The binder covers a mostly helical surface of an anti-sigma factor antagonist from a Bacillota bacterium, where a patch of leucines lies among serines and charged side chains.

Target sequence: MIINAEKIGTAIVARIQGELDMANADQLRASIDEKLDQYETIRDVYLICDAVPFIDSSGLAVLLGRYRKLEERGGKLFIANPSPQARRVMELSGLSKLVGICDNWNPADLQQRGVTNG

The starting design is a 73-residue minibinder that meets this surface with its second and third helices: SGPEDLLTDEEAKAEIIKLIAESIAIARGVGRYAPILLNLIKMRPEEAKRAGASPRLTVRGLRLLKKYIEEMQ

All structures and effects on binding described here are computed predictions, not laboratory measurements. Each variant is made from the best design so far, the current lead, and edits always refer to binder residues.

## Variant 1

Ile36→Ser and Leu37→Phe alter helix 2 residues that both touch target Leu64, while Tyr68→Ile removes a helix 3 ring lying against target Arg29 and Val62. Together they leave the predicted hold looser than the starting design's. No reliable bound arrangement emerges. Lost nonpolar packing is a plausible cause, though no single edit can be blamed.

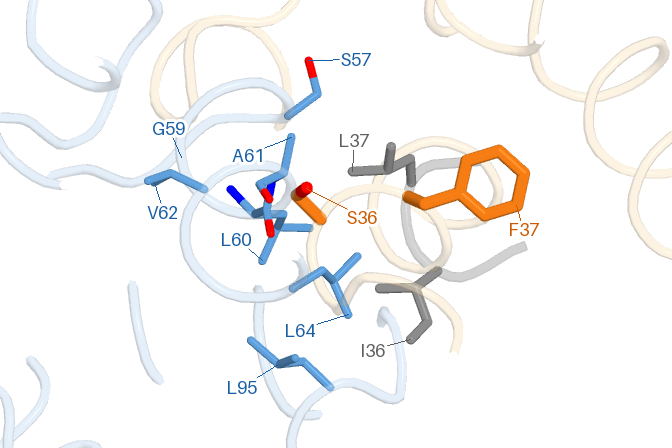
Ile36→Ser and Leu37→Phe overlaid on the earlier pose near target Leu60, Leu64 and Leu95, with old side chains gray, new ones orange and target residues blue. Throughout, dashed lines are the polar contacts of just the one model drawn; the description keeps to bonds found in a majority of the models.

## Variant 2

Gly29→Trp enlarges a helix 1 residue that grazes target Arg68. Met43→Thr changes a contact with target Leu92, and Leu57→Ser a residue whose backbone hydrogen-bonds to target Ser57. For predicted binding, the combination is detrimental. The binder's placement is uncertain, so contacts cannot explain the loss.

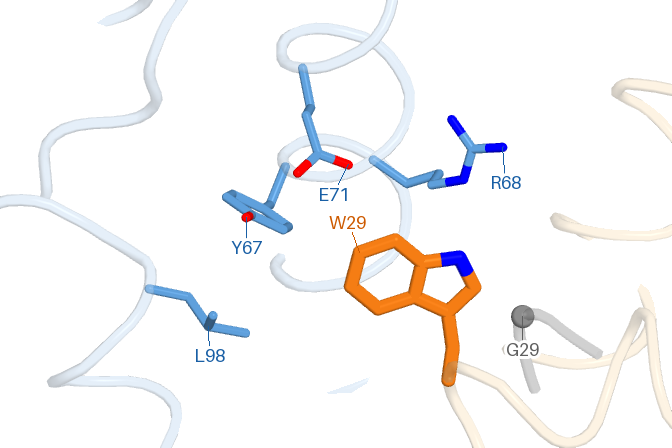
Gly29→Trp beside target Tyr67, Arg68 and Glu71.

## Variant 3

Arg60→Thr and Ile69→Gln replace helix 3 residues resting on target Met22 and Arg68, respectively. Computed affinity is lower than the current lead's, with no well-defined complex. The shorter threonine or the more polar glutamine may give up useful packing.

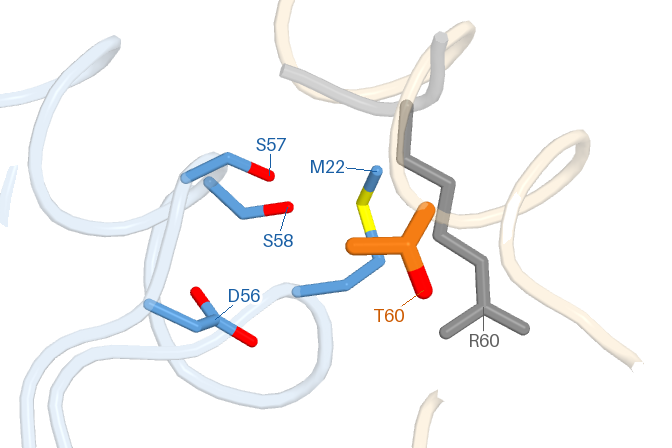
Arg60→Thr overlaid on the earlier pose near target Met22 and Asp56.

## Variant 4

Ile36→Leu reshapes a side chain nestled among target Leu64, Ser93, Gly94, Leu95 and Leu98. Leu65→Trp enlarges a helix 3 contact with target Leu64. The predicted verdict is strongly beneficial, and both edits are carried forward.

The binder shifts, with Leu36 touching target Leu64 and Leu95, while Trp65 lies against target Ala61 and hydrogen-bonds to the backbone of target Ser57. Binder Leu40 and Met43 gain contacts as Leu37 and Asn39 lose some. The indole's hydrogen bond, impossible for leucine, may favor this seating, but neither edit is tested alone.

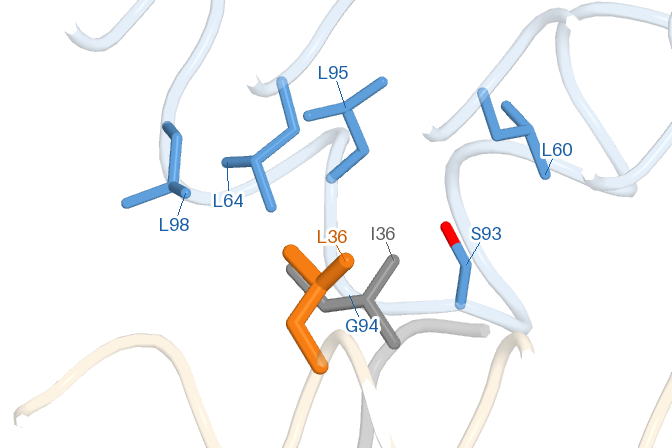
Ile36→Leu among target Leu64, Leu95 and Leu98.

## Variant 5

Arg32→Lys changes a loop residue salt-bridged to target Glu71, and Arg44→Glu reverses the charge of a helix 2 residue hydrogen-bonded to target Ser57 and Ser58. The modelled hold becomes far looser, and the binder cannot be placed with confidence. Repulsion between Glu44 and nearby target Asp56 could contribute.

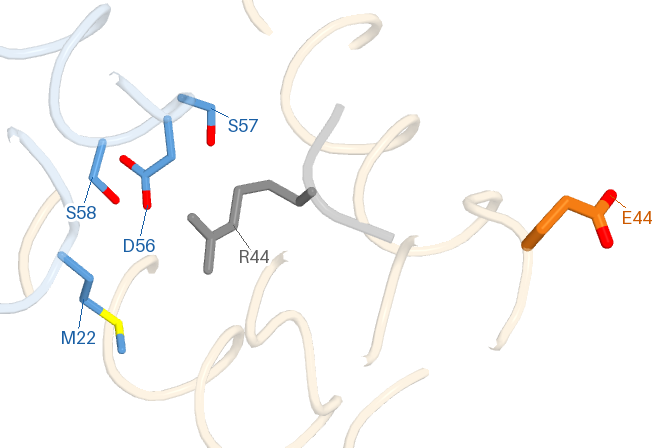
Arg44→Glu overlaid on the earlier pose near target Asp56, Ser57 and Ser58.

## Variant 6

Tyr68→Val removes a ring that contacts target Ala25, Asp26, Arg29 and Val62. Met72→Glu puts a charge where methionine lies along target Leu64, Gly65 and Arg68. As far as predicted binding goes, the pair is highly detrimental. No dependable complex results, perhaps because valine cannot span the ring's site and glutamate suits nonpolar packing poorly.

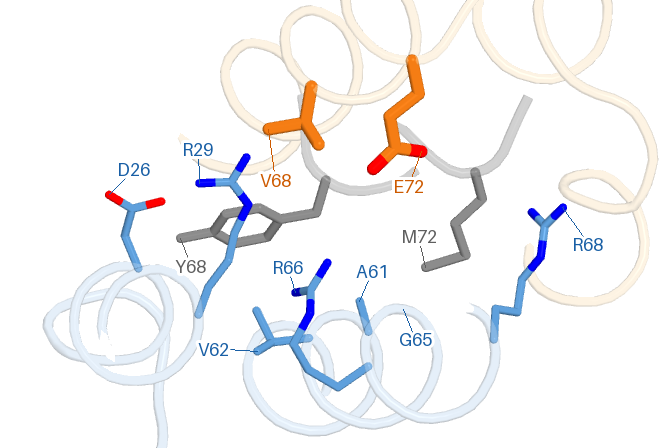
Tyr68→Val and Met72→Glu overlaid on the earlier pose near target Asp26, Val62 and Arg68.

## Variant 7

Val30→His alters a glancing contact with target Arg68, Arg44→Lys the partner of target Ser57 and Ser58, and Leu57→Phe a contact with target Met22. Expected affinity is far lower than the current lead's, and the binding geometry is unresolved. Lysine may fail to reproduce arginine's spread of hydrogen bonds, although either new ring could also interfere.

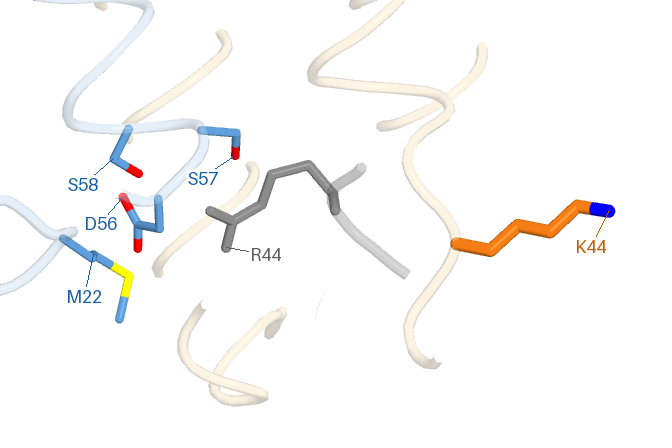
Arg44→Lys overlaid on the earlier pose near target Met22, Ser57 and Ser58.

## Variant 8

Val30→Leu lengthens the residue brushing target Arg68, and Leu36→Ile restores the original side chain beside target Leu64 and Leu95. Leu40→Ile reshapes a helix 2 contact with target Leu60 and Ala61. The computed verdict is a large benefit, and this variant becomes the current lead.

Ile36 meets target Gly94, Leu95 and Leu98, Ile40 meets target Ser57, Leu60 and Ser93, and Leu30 makes no lasting contact. Binder Asn39 regains its packing against target Ser93. Branching nearer the backbone may fit this surface better, though the credit cannot be divided among the edits.

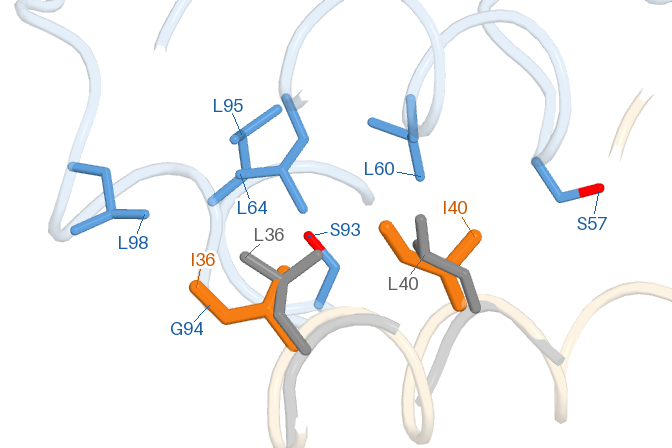
Leu36→Ile and Leu40→Ile against target Leu60, Ser93, Leu95 and Leu98.

## Variant 9

Pro35→Glu changes a helix 2 residue with no steady partner. Ile40→Leu reverts the contact with target Ser57, Leu60 and Ser93, and Trp65→Leu removes the indole bonded to the backbone of target Ser57. These edits leave the predicted hold looser.

The binder shifts, bringing Leu40 onto target Val89, while Leu65 only skims the surface. Binder Arg32 and Tyr33 lose their bonds to target Glu71. The loss of a polar anchor at position 65 may be part of the cause.

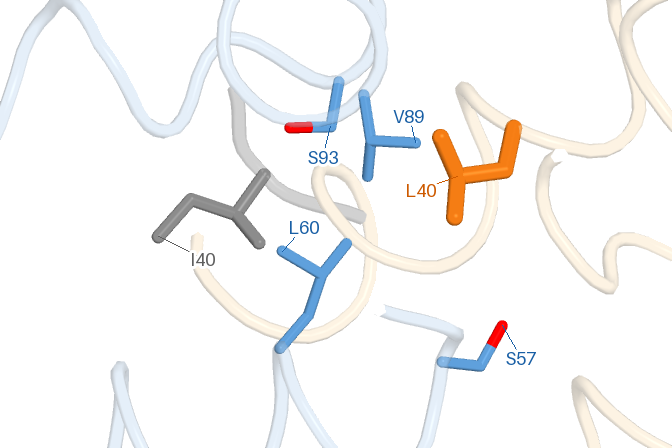
Ile40→Leu near target Leu60, Val89 and Ser93, with the old binder overlaid on the new pose.

## Variant 10

Arg32→Lys, now alone, replaces the loop's salt-bridge partner for target Glu71. For modelled binding it is about neutral, and the current lead keeps arginine. Lysine preserves the bridge, suggesting that either positive side chain serves and that the loss in variant 5 owes more to Arg44→Glu.

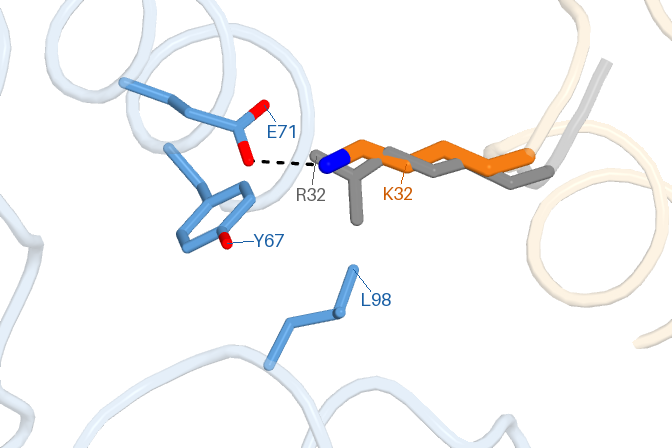
Arg32→Lys beside target Tyr67 and Glu71.

## Variant 11

Trp65→Asn puts a small amide in place of the ring that touches target Ala61 and bonds to the backbone of target Ser57. Predicted affinity is higher, and the edit is kept.

Asn65 hydrogen-bonds to both target Ser57 and Ser58, while binder Ile40 trades target Ser93 for Ala61 and binder Arg44 reaches target Met22. An amide can both donate and accept hydrogen bonds, which probably suits the paired serines better than aromatic bulk does.

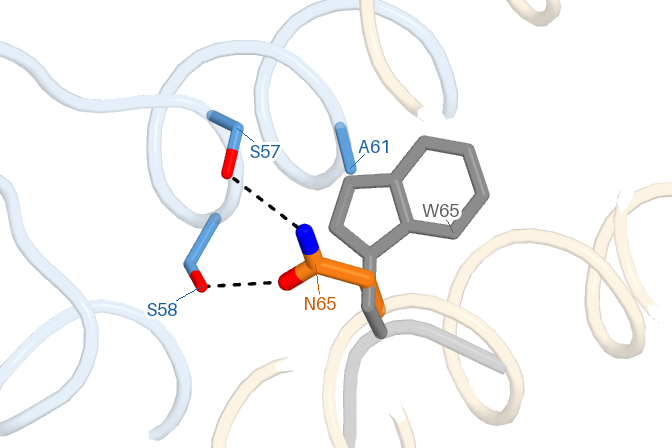
Trp65→Asn beside target Ser57, Ser58 and Ala61.

## Variant 12

Asn65→Ser shortens the partner of those serines, and Tyr68→Asp replaces the ring that hydrogen-bonds to target Asp26 and covers its surroundings. The predicted verdict is strongly detrimental. Neither new residue keeps a steady contact, and binder Arg44 loses its bond to target Ser58. Serine may be too short, and aspartate may be repelled by target Asp26.

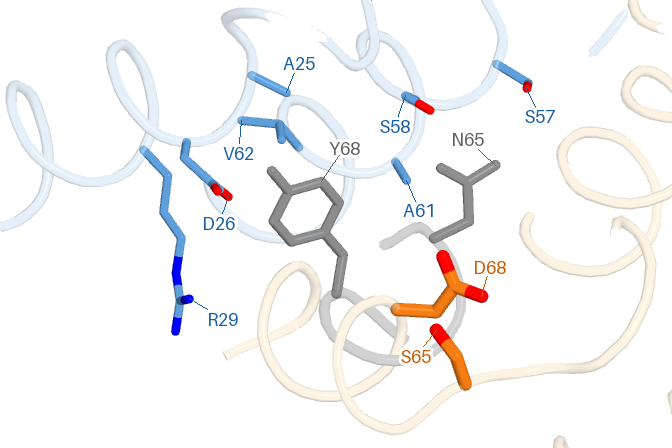
Tyr68→Asp and Asn65→Ser near target Asp26, Arg29, Ser57 and Ser58.

## Variant 13

Ile36→Ser puts a hydroxyl where isoleucine meets the target's leucine patch. Arg44→Lys alters a residue now salt-bridged to target Asp56, and Glu47→Asp shortens a helix 2 residue hydrogen-bonded to target Ser57. The expected hold is far looser, with no trustworthy placement. Both nonpolar packing and hydrogen bonding may suffer.

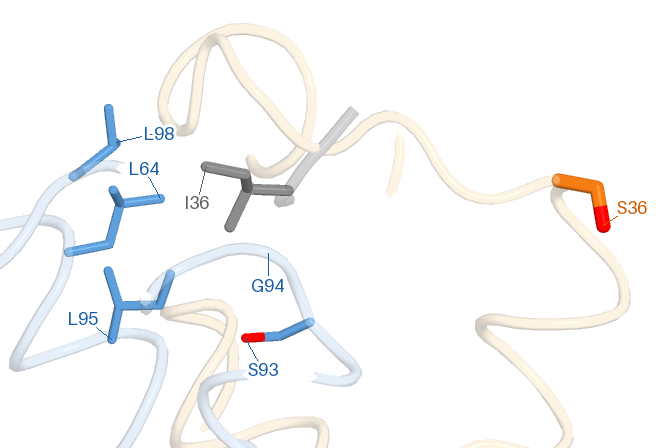
Ile36→Ser overlaid on the earlier pose among target Leu64, Leu95 and Leu98.

## Variant 14

Glu47→Asp is made alone. The glutamate bonds to both the backbone and side chain of target Ser57, despite the like charge of target Asp56 nearby. For computed binding, the edit is highly detrimental.

Asp47 merely grazes target Leu92, and binder Arg44 loses its salt bridge to target Asp56 and its contact with target Met22. Since the charge is unchanged, reach is the likely issue: a side chain one methylene shorter apparently cannot make the same bonds.

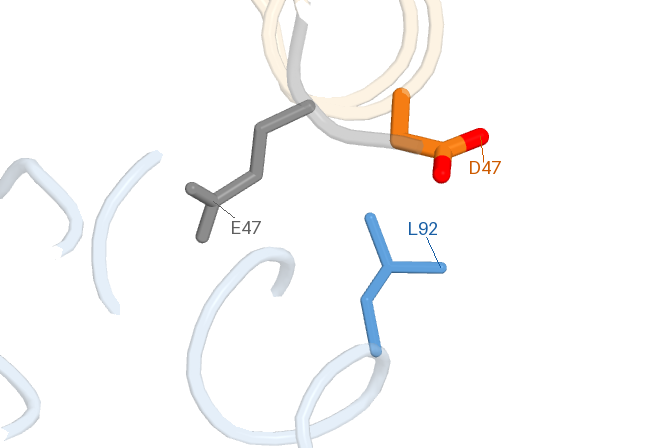
Glu47→Asp near target Leu92, with the old binder overlaid on the new pose.

## Variant 15

Ile36→Asp introduces a charge facing the target's leucine patch. Met43→Leu changes a contact with target Ser57 and Leu60, and Met72→Trp one with target Leu64, Gly65 and Arg68. Modelled affinity is far lower than the current lead's, and no convincing complex forms. Burying a carboxylate is probably costly, though losing either flexible methionine may matter too.

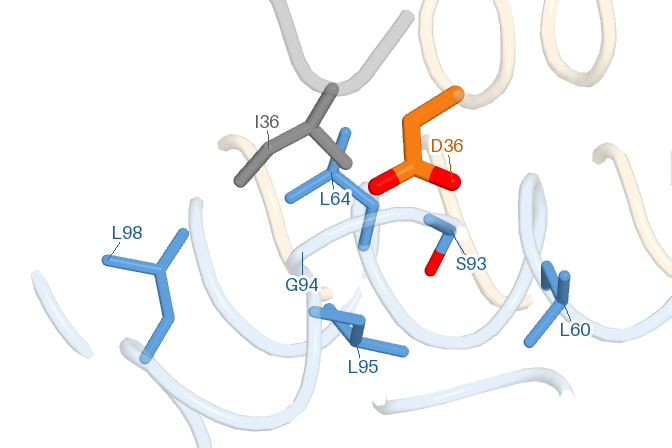
Ile36→Asp overlaid on the earlier pose among target Leu64, Leu95 and Leu98.

## Variant 16

Arg44→Tyr removes the group that engages target Asp56, Ser57 and Ser58. Lys67→Arg alters a helix 3 residue salt-bridged to target Asp26 and close to target Arg29. The computed verdict is a large loss, with the binder's position in doubt. Tyrosine's inability to form a salt bridge is a plausible cause, but the edits are not separated.

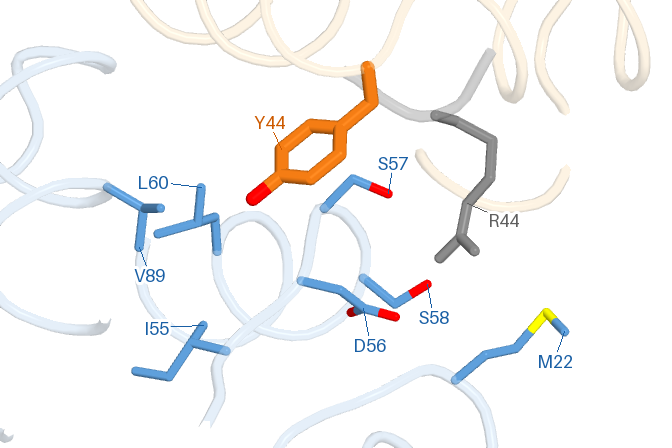
Arg44→Tyr near target Met22, Asp56, Ser57 and Ser58.

## Variant 17

Asn39→Phe replaces a helix 2 amide bonded to the backbone of target Ser93, and Tyr68→Asn removes the ring spanning target Asp26, Arg29 and Val62. The pair leaves the predicted hold far looser. No clear bound arrangement is found, possibly because phenylalanine forfeits a hydrogen bond and asparagine a broad packing surface.

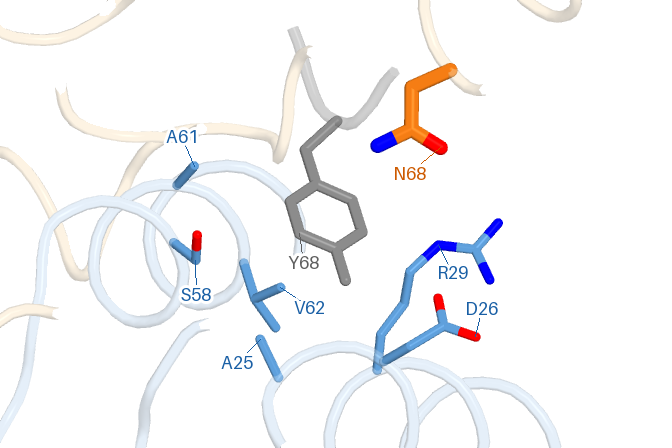
Tyr68→Asn overlaid on the earlier pose near target Asp26, Arg29 and Val62.

## What the target favors

The best design is variant 11, which differs from the start by Val30→Leu, Leu40→Ile and Leu65→Asn. It is predicted to bind far better than the starting design, through a confidently modelled interface.

Final sequence: SGPEDLLTDEEAKAEIIKLIAESIAIARGLGRYAPILLNIIKMRPEEAKRAGASPRLTVRGLRLNKKYIEEMQ

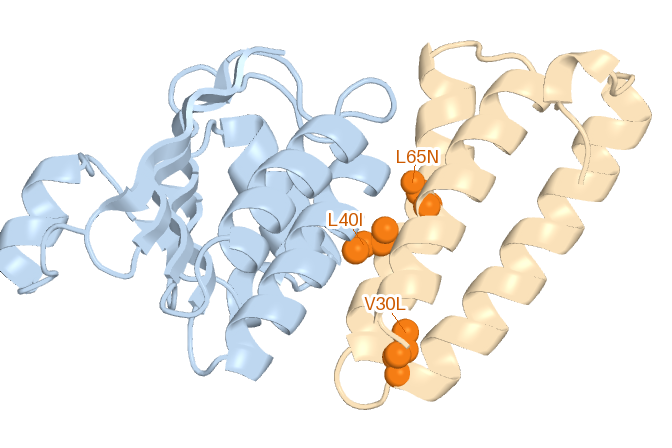
The final complex, with the target pale blue, the binder pale orange and side chains that differ from the start as orange spheres.

The predictions favor nonpolar side chains over target Leu60, Leu64, Leu95 and Leu98, supplied by binder Tyr33, Ile36, Leu37, Ile40, Met43 and Met72. Around target Asp56, Ser57 and Ser58, they favor polar groups of suitable reach: arginine at binder position 44, glutamate at 47 and asparagine at 65. Binder Tyr68 provides both packing and hydrogen bonding near target Asp26, and either arginine or lysine at position 32 pairs with target Glu71.

The predictions disfavor shortening binder Glu47, even with its charge preserved. They also argue against serine or aspartate at position 36, smaller residues at 68 and replacement of Arg44, although these last cautions rest on variants with several edits.